The binder covers a patch of Sulfolobales thioredoxin made up of a loop bearing a tryptophan, the start of the following helix, and a neighbouring loop with accessible backbone beside an acidic helix residue. The binder is a 122-residue nanobody, and each chain is numbered sequentially rather than by an antibody scheme. All structures and binding outcomes here are computed, not measured.

Target sequence: MSEIESLIREVAERLQQKAEEYGKKKEDATLVLTEENFDEVIRNNKLVLVDCWAEWCAPCHLYEPIYKKVAEKYKGKAVFGRLNVDENQKIADKYSVLNIPTTLIFVNGQLVDSLVGAVDEDTLESTINKYLE

Starting binder, the first baseline: EVQLVESGGGLVQPGGSLRLSCAASGFTDDDYDMGWFRQAPGQEREFVAWIYYLDGIIYYSDSAKGRFTISRDNAKNTVYLQMNSLKPEDTGVYFCAKKRATRGHRRLPPSWGQGTQVTVSS

Structure prediction before any mutation:
């Protein structure tokens, strides 16, 4: 039973990986940030970006695919988080997020930059490259 | 205290059209950004279209682009959503939303209408 189940799981994982190769990837390039994991993520990773958004924010929804595209491109080089400001108001207040979307940029646990608005891909990449080594 | 009243929803066949209206009542100030969201059963509310008051810039979701047209009549404090080429996946409750027009997109939530049902079914 467990040996057969292990084989089935291995085959399923290979098929899922192939499907992701030919289809659109799920939202695995970004991390959902909350008040419970925020501090851990920004402290344990050298470069962290945070897309601050809300469900009702129209430009946030247009920015999301741009942010996720860049997150996929820079996978392994930076951590890309997404923070719902309605559900995490204390964090948004702490970092003075007054307008959304806003991309916060943390280096070694410290806020070093922010991008206000639905910026284009080139602007986002240019900013990330400033902080990469 | 502005109230938002949606109308124009209904039952329509695939490929059909509907025109939604949202009137703002109880108020004479016309400095609002306005738009439309929708919610299908068991799904989160999703963005459809938005129009800014000051510069008239319009945003559409990918699912709405090319099929839906948002417009506004500032004299009537009314926003419209013309929905063409309707598909079953467009089924849901359509909510009007407004936000006080400001520079940028302030973090404060919009005011919501009560919604109007759109059902696309063969």
């Amino acid at each position: 039973m467990s040996e057969i189940e292990s084989l089935i799981r291995e085959v399923a994982e290979r098929l899922q990986q192939k499907a992701e190769e030919y289809g659109k990837k799920k939202e695995d390039a970004t991390l959902v940030l909350t008040e419970e994991n925020f501090d851990e993520v920004i402290r344990n990773n050298k470069l962290v970006l945070v897309d601050c958004w809300a469900e009702w924010c129209a430009p946030c929804h247009l920015y999301e695919p741009i942010y996720k595209k860049v997150a996929e491109k820079y996978k392994g080089k930076a951590v890309f988080g997404r923070l719902n400001v309605d559900e995490n108001q204390k964090i948004a207040d702490k970092y003075s997020v007054l307008n959304i979307p806003t991309t916060l940029i943390f280096v070694n646990g410290q806020l070093v930059d922010s991008l206000v608005g639905a910026v284009d891909e080139d602007t986002l990449e240019s900013t990330i490259n400033k902080y990469l080594e | 205290e502005v109230q938002l009243v949606e109308s124009g929803g209904g039952l329509v066949q695939p490929g059909g059209s509907l025109r939604l209206s949202c009137a703002a009542s109880g108020f004479t100030d016309d400095d609002y950004d306005m738009g439309w969201f929708r919610q299908a059963p068991g799904q989160e509310r999703e963005f459809v279209a938005w129009i800014y008051y000051l510069d008239g810039i319009i945003y559409y979701s990918d699912s709405a682009k090319g099929r839906f047209t948002i417009s506004r009549d500032n004299a009537k404090n009314t926003v419209y959503l013309q929905m063409n080429s309707l598909k079953p996946e467009d089924t849901g409750v359509y909510f009007c939303a407004k936000k006080r027009a400001t520079r940028g997109h302030r973090r404060l939530p919009p005011s919501w209408g009560q919604g109007t049902q759109v059902t696309v079914s063969s």

Once Y59R is introduced, the binder is predicted to bind more loosely. Tyr59 in CDR2 rests against target Leu62, while the arginine mutant cannot be placed reliably. A flexible, charged side chain is probably a poor partner for leucine.

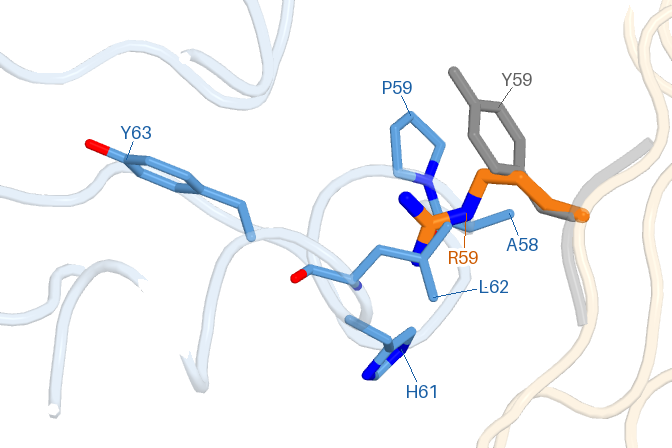
Y59R on the baseline pose near target Ala58, Pro59, His61, Leu62 and Tyr63, with the old side chain gray, the new orange and target residues blue. Here and below, any dashes link polar atoms that lie close in one sampled model; some don't hold up in repeat predictions, and the text doesn't count them.

With R107K, the binder's modelled hold loosens. Arg107 in CDR3 lies against target Val85, Ala92 and Ile100, forms a salt bridge with Asp93, hydrogen-bonds to the backbone of Ala92 and Val97, and pairs its own backbone with Leu98. The mutant's position is uncertain; lysine keeps the charge but probably cannot reproduce arginine's spread of hydrogen bonds.

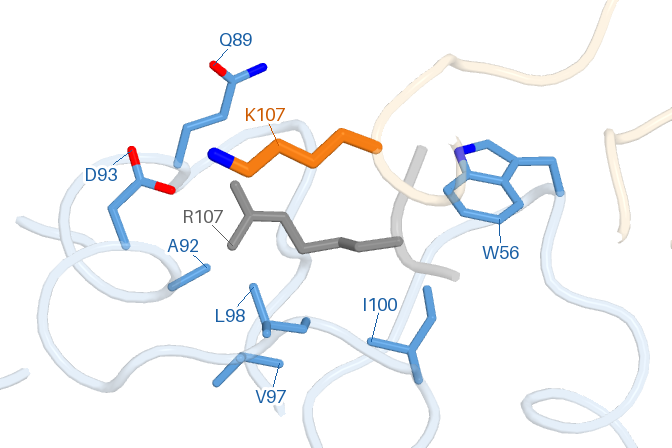
R107K on the baseline pose, near target Ala92, Asp93, Val97, Leu98 and Ile100.

Mutant P110V has diminished predicted binding. Pro110 in CDR3 sits against target Trp56, and valine yields no dependable complex. Proline's rigidity may help this version of the loop.

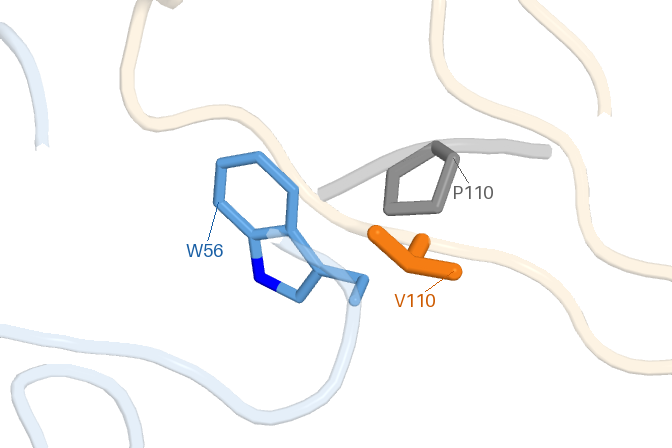
P110V beside target Trp56.

In silico, R106D, L108V and P110F together should lower affinity. In the baseline CDR3, Arg106 bonds through its backbone to target Asn99, Leu108 grazes target Trp56, and Pro110 leans on that ring. Without a reliable mutant structure, charge reversal and altered bulk both remain possible causes.

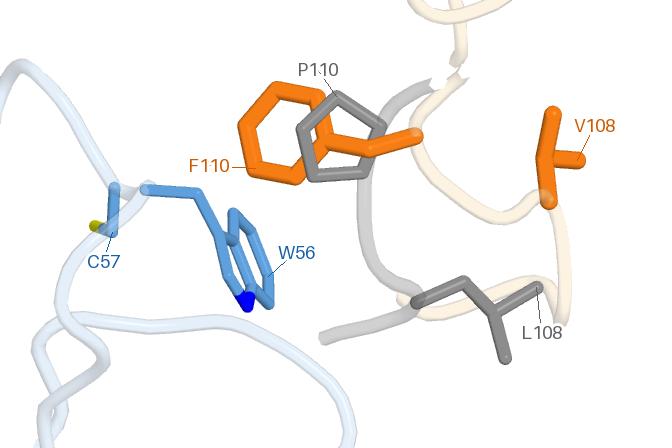
P110F and L108V on the baseline pose, near target Trp56 and Cys57.

Per the model, R107N probably lowers affinity. The new contacts are unresolved, but short, neutral asparagine cannot replace the salt bridge from binder Arg107 to target Asp93 and likely falls short of the backbone nearby.

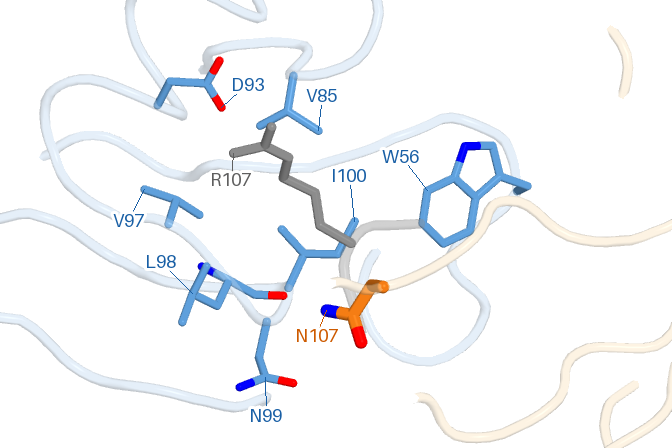
R107N on the baseline pose, near target Val85, Asp93, Val97, Leu98 and Ile100.

Once R103Q, G104F and H105M are introduced, the binder is expected to bind more loosely. In CDR3, Arg103 and Gly104 only brush target Asn99, whereas His105 nestles among target Trp56, Cys57, Pro59 and Ile100, pairing backbones with the last. Disturbing that fit could explain the loss, but the mutant has no clear placement and no substitution is isolated.

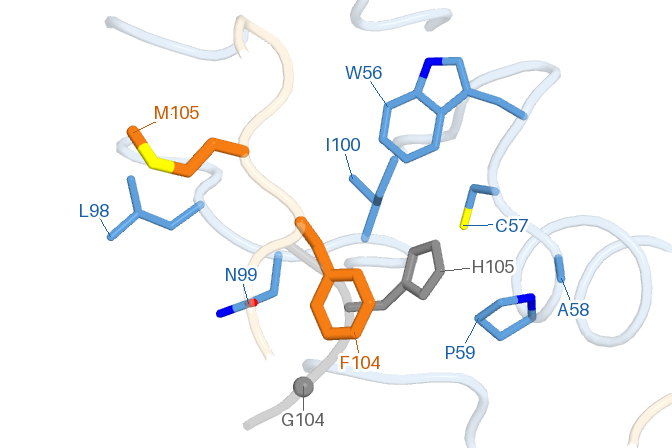
H105M and G104F on the baseline pose, near target Trp56, Cys57, Pro59, Asn99 and Ile100.

With R103Q, R106M and P109L, the predicted hold loosens. The two CDR3 arginines lie by target Asn99, and binder Pro109 meets target Trp56. Lost positive charge or a more flexible loop might be responsible, though the new geometry is too uncertain to tell.

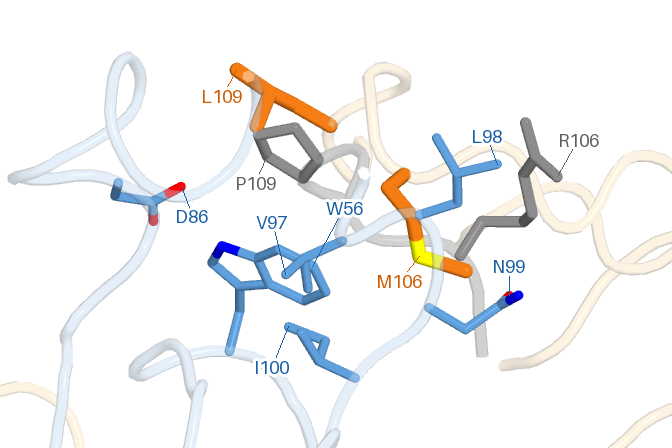
R106M and P109L on the baseline pose, near target Trp56, Leu98 and Asn99.

Mutant K99I shows diminished computed binding. Lys99 in CDR3 lies along target Trp56, and the mutant gives no trustworthy arrangement. Lysine can offer an aromatic ring both a long hydrocarbon chain and a positive charge, which branched isoleucine presumably cannot match.

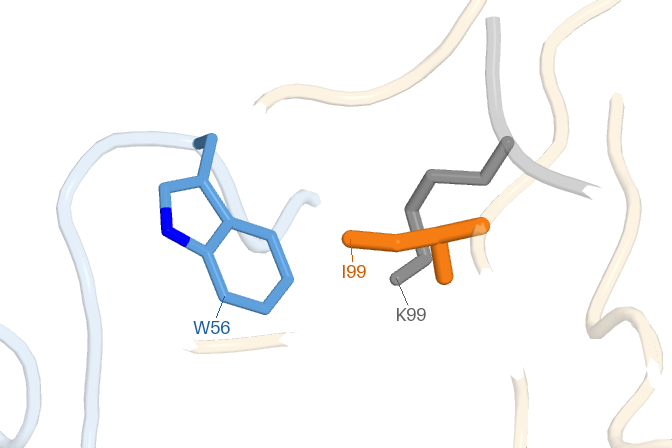
K99I beside target Trp56.

In silico, Y52D, T102G and R107K together should raise affinity, and this mutant becomes the baseline. In CDR2, Tyr52 skims target Pro59, while Asp52 has no consistent partner. In CDR3, Gly102 gains a light touch on target Asn99, and Lys107 keeps the salt bridge to target Asp93 and rests on Leu98, giving up arginine's other contacts.

The binder also shifts. Its Gly104 takes over the backbone bond to target Ile100 from His105, which leaves target Cys57 and Pro59 for Leu98, and binder Arg106 inherits much of Arg107's former role. This rearrangement may explain why lysine is now tolerated, but no single substitution can take the credit.

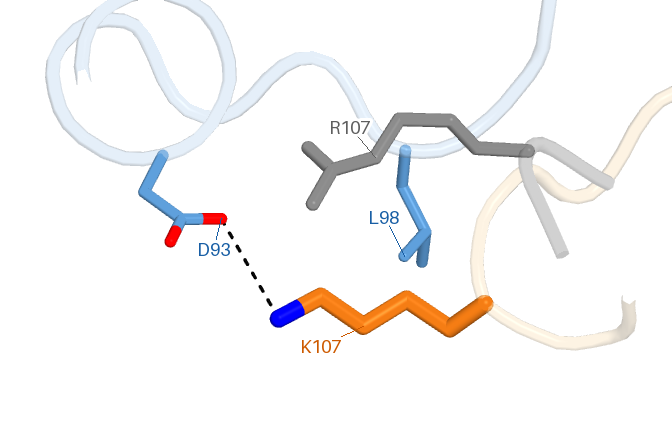
R107K near target Asp93 and Leu98, with the old binder laid onto the new pose.

Per the model, Y59K probably lowers affinity sharply. Binder Tyr59 now covers target Ala58, Pro59 and Leu62. The lysine mutant finds no convincing fit, suggesting that this nonpolar patch prefers a broad ring to a charged chain.

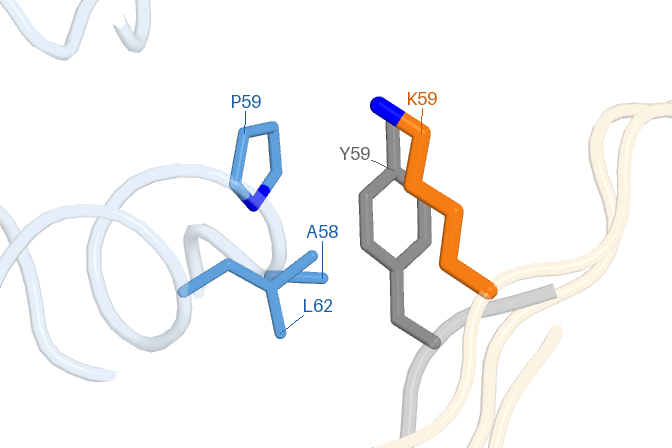
Y59K beside target Ala58, Pro59 and Leu62.

Once R106E is introduced, the binder is predicted to bind more loosely. Its Arg106 now touches target Trp56, Val85, Ala92 and Leu98, forms a salt bridge with Asp93, and bonds to the backbone of Val97 and Leu98. Glutamate's position is unresolved, but Asp93 would likely repel it.

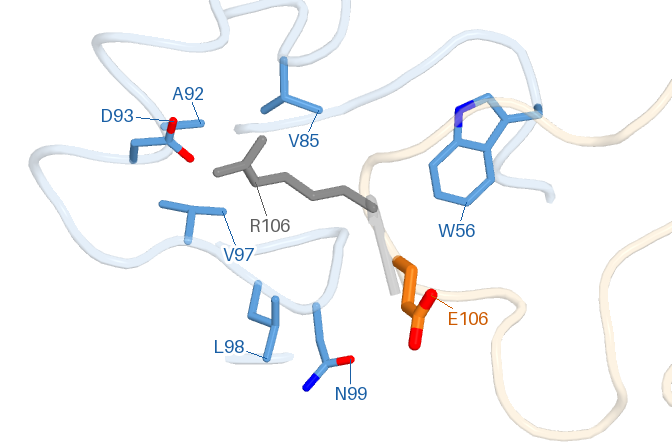
R106E on the baseline pose, near target Trp56, Val85, Ala92, Asp93, Val97 and Leu98.

With K99I on this baseline, the modelled hold loosens greatly. Binder Lys99 still lies on target Trp56, and the mutant again cannot be placed, so the preference for lysine appears to survive the shift.

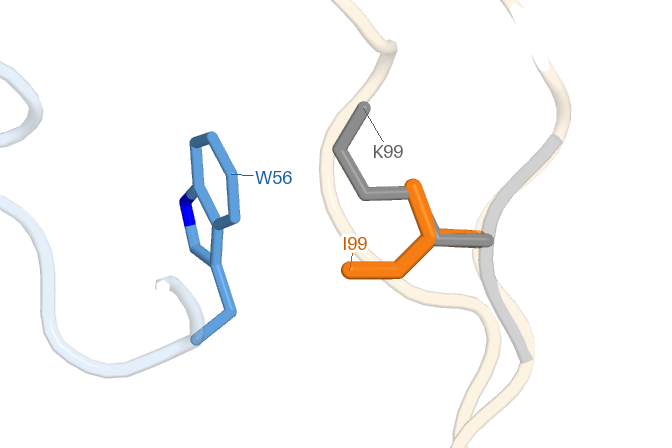
K99I on the baseline pose, beside target Trp56.

The mutant combining Y59H, K99R and R103L has greatly diminished predicted binding. It shrinks the ring covering target Ala58, Pro59 and Leu62, reshapes the cation on Trp56, and removes a charge that grazes Asn99 and Ile100. No reliable structure emerges, and the three effects cannot be separated.

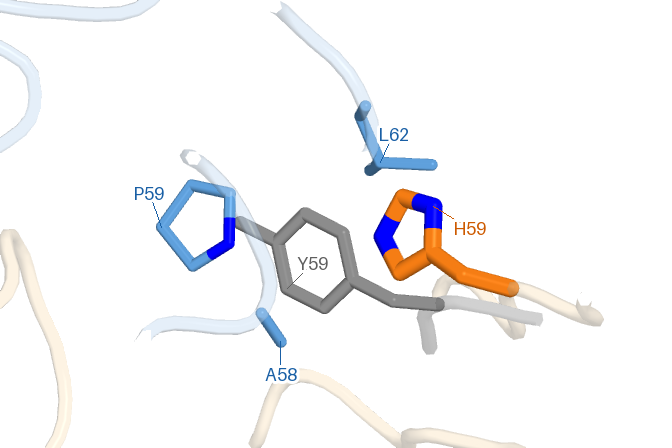
Y59H beside target Ala58, Pro59 and Leu62.

In silico, G104K should lower affinity markedly. Binder Gly104 contributes a backbone hydrogen bond to target Ile100. The mutant's contacts are unknown, but lysine would probably push a charge into largely nonpolar surroundings.

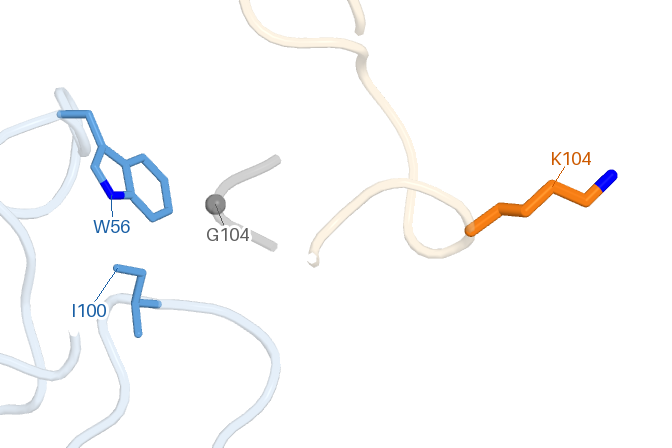
G104K on the baseline pose, near target Trp56 and Ile100.

Per the model, G104V probably boosts affinity, and it is carried forward. Valine keeps the backbone bond to target Ile100 and adds packing against Trp56, Cys57, Pro59 and Ile100, apparently filling a hydrophobic hollow that glycine leaves empty. Binder Pro109 also gains contact with target Trp56, while binder Lys99 and Arg106 lose it.

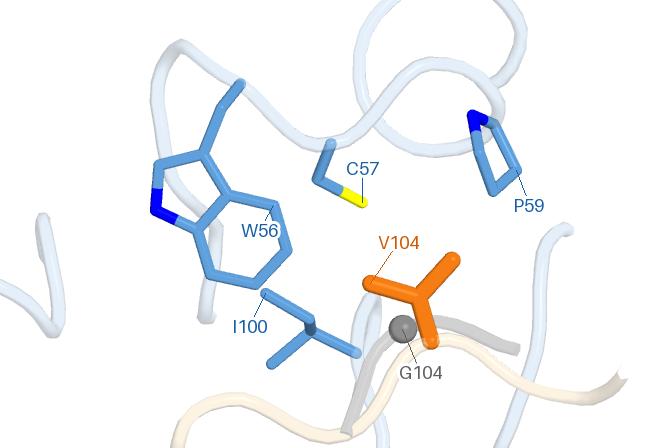
G104V among target Trp56, Cys57, Pro59 and Ile100.

Once P110V is introduced on this baseline, the binder is predicted to bind more tightly, and the substitution is kept. Valine meets target Trp56 as proline does. Framework Phe37 now touches target Glu55, framework Arg45 forms a salt bridge with it, and binder Lys99 returns to Trp56, although Val104 loses target Trp56 and Cys57. Since P110V is unfavorable in the starting binder, its effect seems to depend on the surrounding loop.

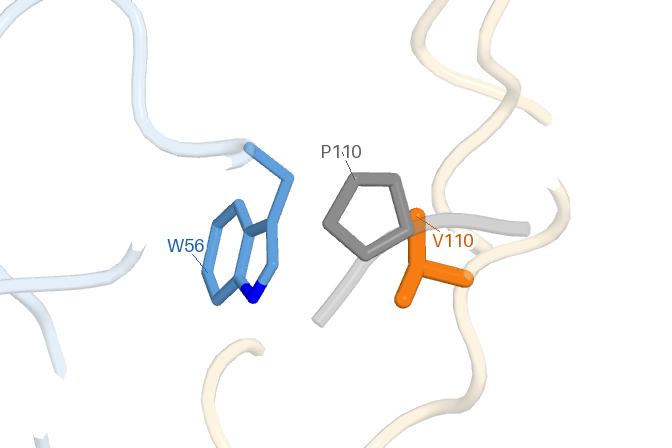
P110V beside target Trp56, with the old binder laid onto the new pose.

With V104W, the computed hold tightens, giving a new baseline. Binder Val104 by now only grazes target Leu98, whereas tryptophan spans Trp56, Cys57, Ala58, Pro59 and Ile100 and pairs backbones with Ile100. The large ring likely fills the hollow more completely. The backbones of binder Gly102 and Arg103 also gain hydrogen bonds to target Asn99.

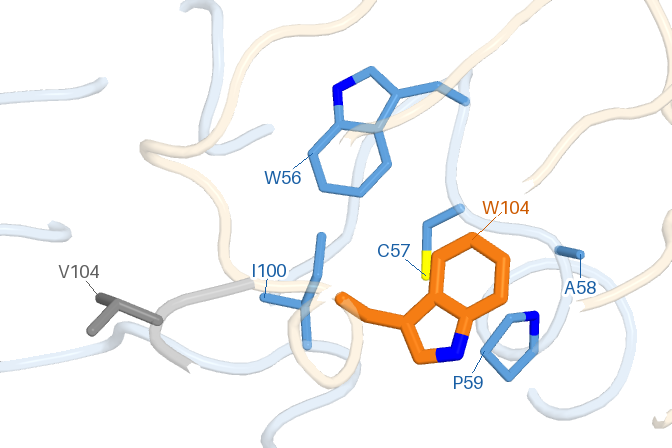
V104W among target Trp56, Cys57, Ala58, Pro59 and Ile100, with the old binder laid onto the new pose.

Mutant K99E has severely diminished predicted binding. Binder Lys99 rests on target Trp56, and glutamate leaves no credible complex. A shorter, negative side chain is plausibly a poor match for the electron-rich ring.

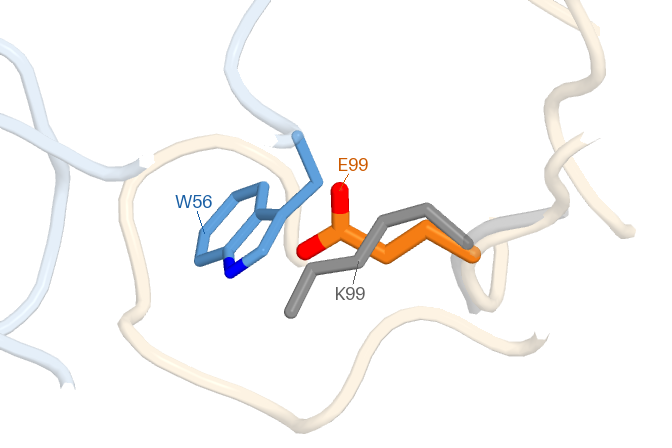
K99E on the baseline pose, beside target Trp56.

The best design carries Y52D, T102G, G104W, R107K and P110V. Its interface is modelled with confidence, and its predicted binding is far better than that of the start.

Final binder: EVQLVESGGGLVQPGGSLRLSCAASGFTDDDYDMGWFRQAPGQEREFVAWIDYLDGIIYYSDSAKGRFTISRDNAKNTVYLQMNSLKPEDTGVYFCAKKRAGRWHRKLPVSWGQGTQVTVSS

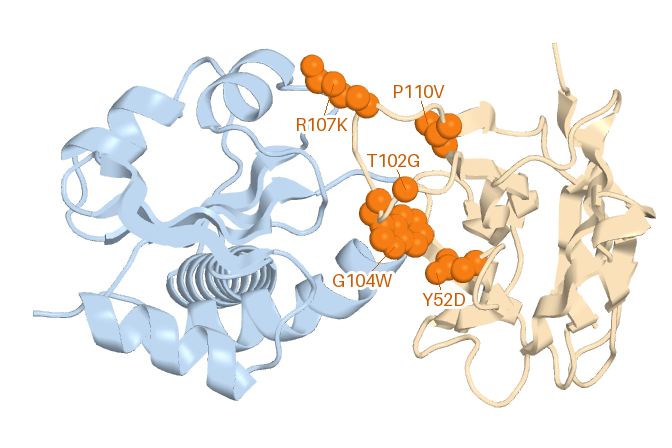
The final complex, with the target pale blue, the binder pale orange and side chains that differ from the start as orange spheres.

The predictions favor a binder that surrounds target Trp56, here with framework Phe37 and Trp112 and CDR3 Lys99, Trp104, Arg106 and Val110. Binder position 104 does best with a large hydrophobic ring and a backbone bond to target Ile100, at least in the shifted loop. Aromatic Phe47, Trp50 and Tyr59 on the binder cover the target helix from Ala58 to Leu62. Positive side chains meet the acidic edges, with binder Arg106 and Lys107 on target Asp93 and binder Arg45 on target Glu55.

The predictions disfavor a positive charge at binder position 59, lysine at 104, an acid at 106, and isoleucine or glutamate in place of Lys99. Lysine at 107 and valine at 110 are favored only alongside other changes, so both deserve a fresh check whenever CDR3 moves.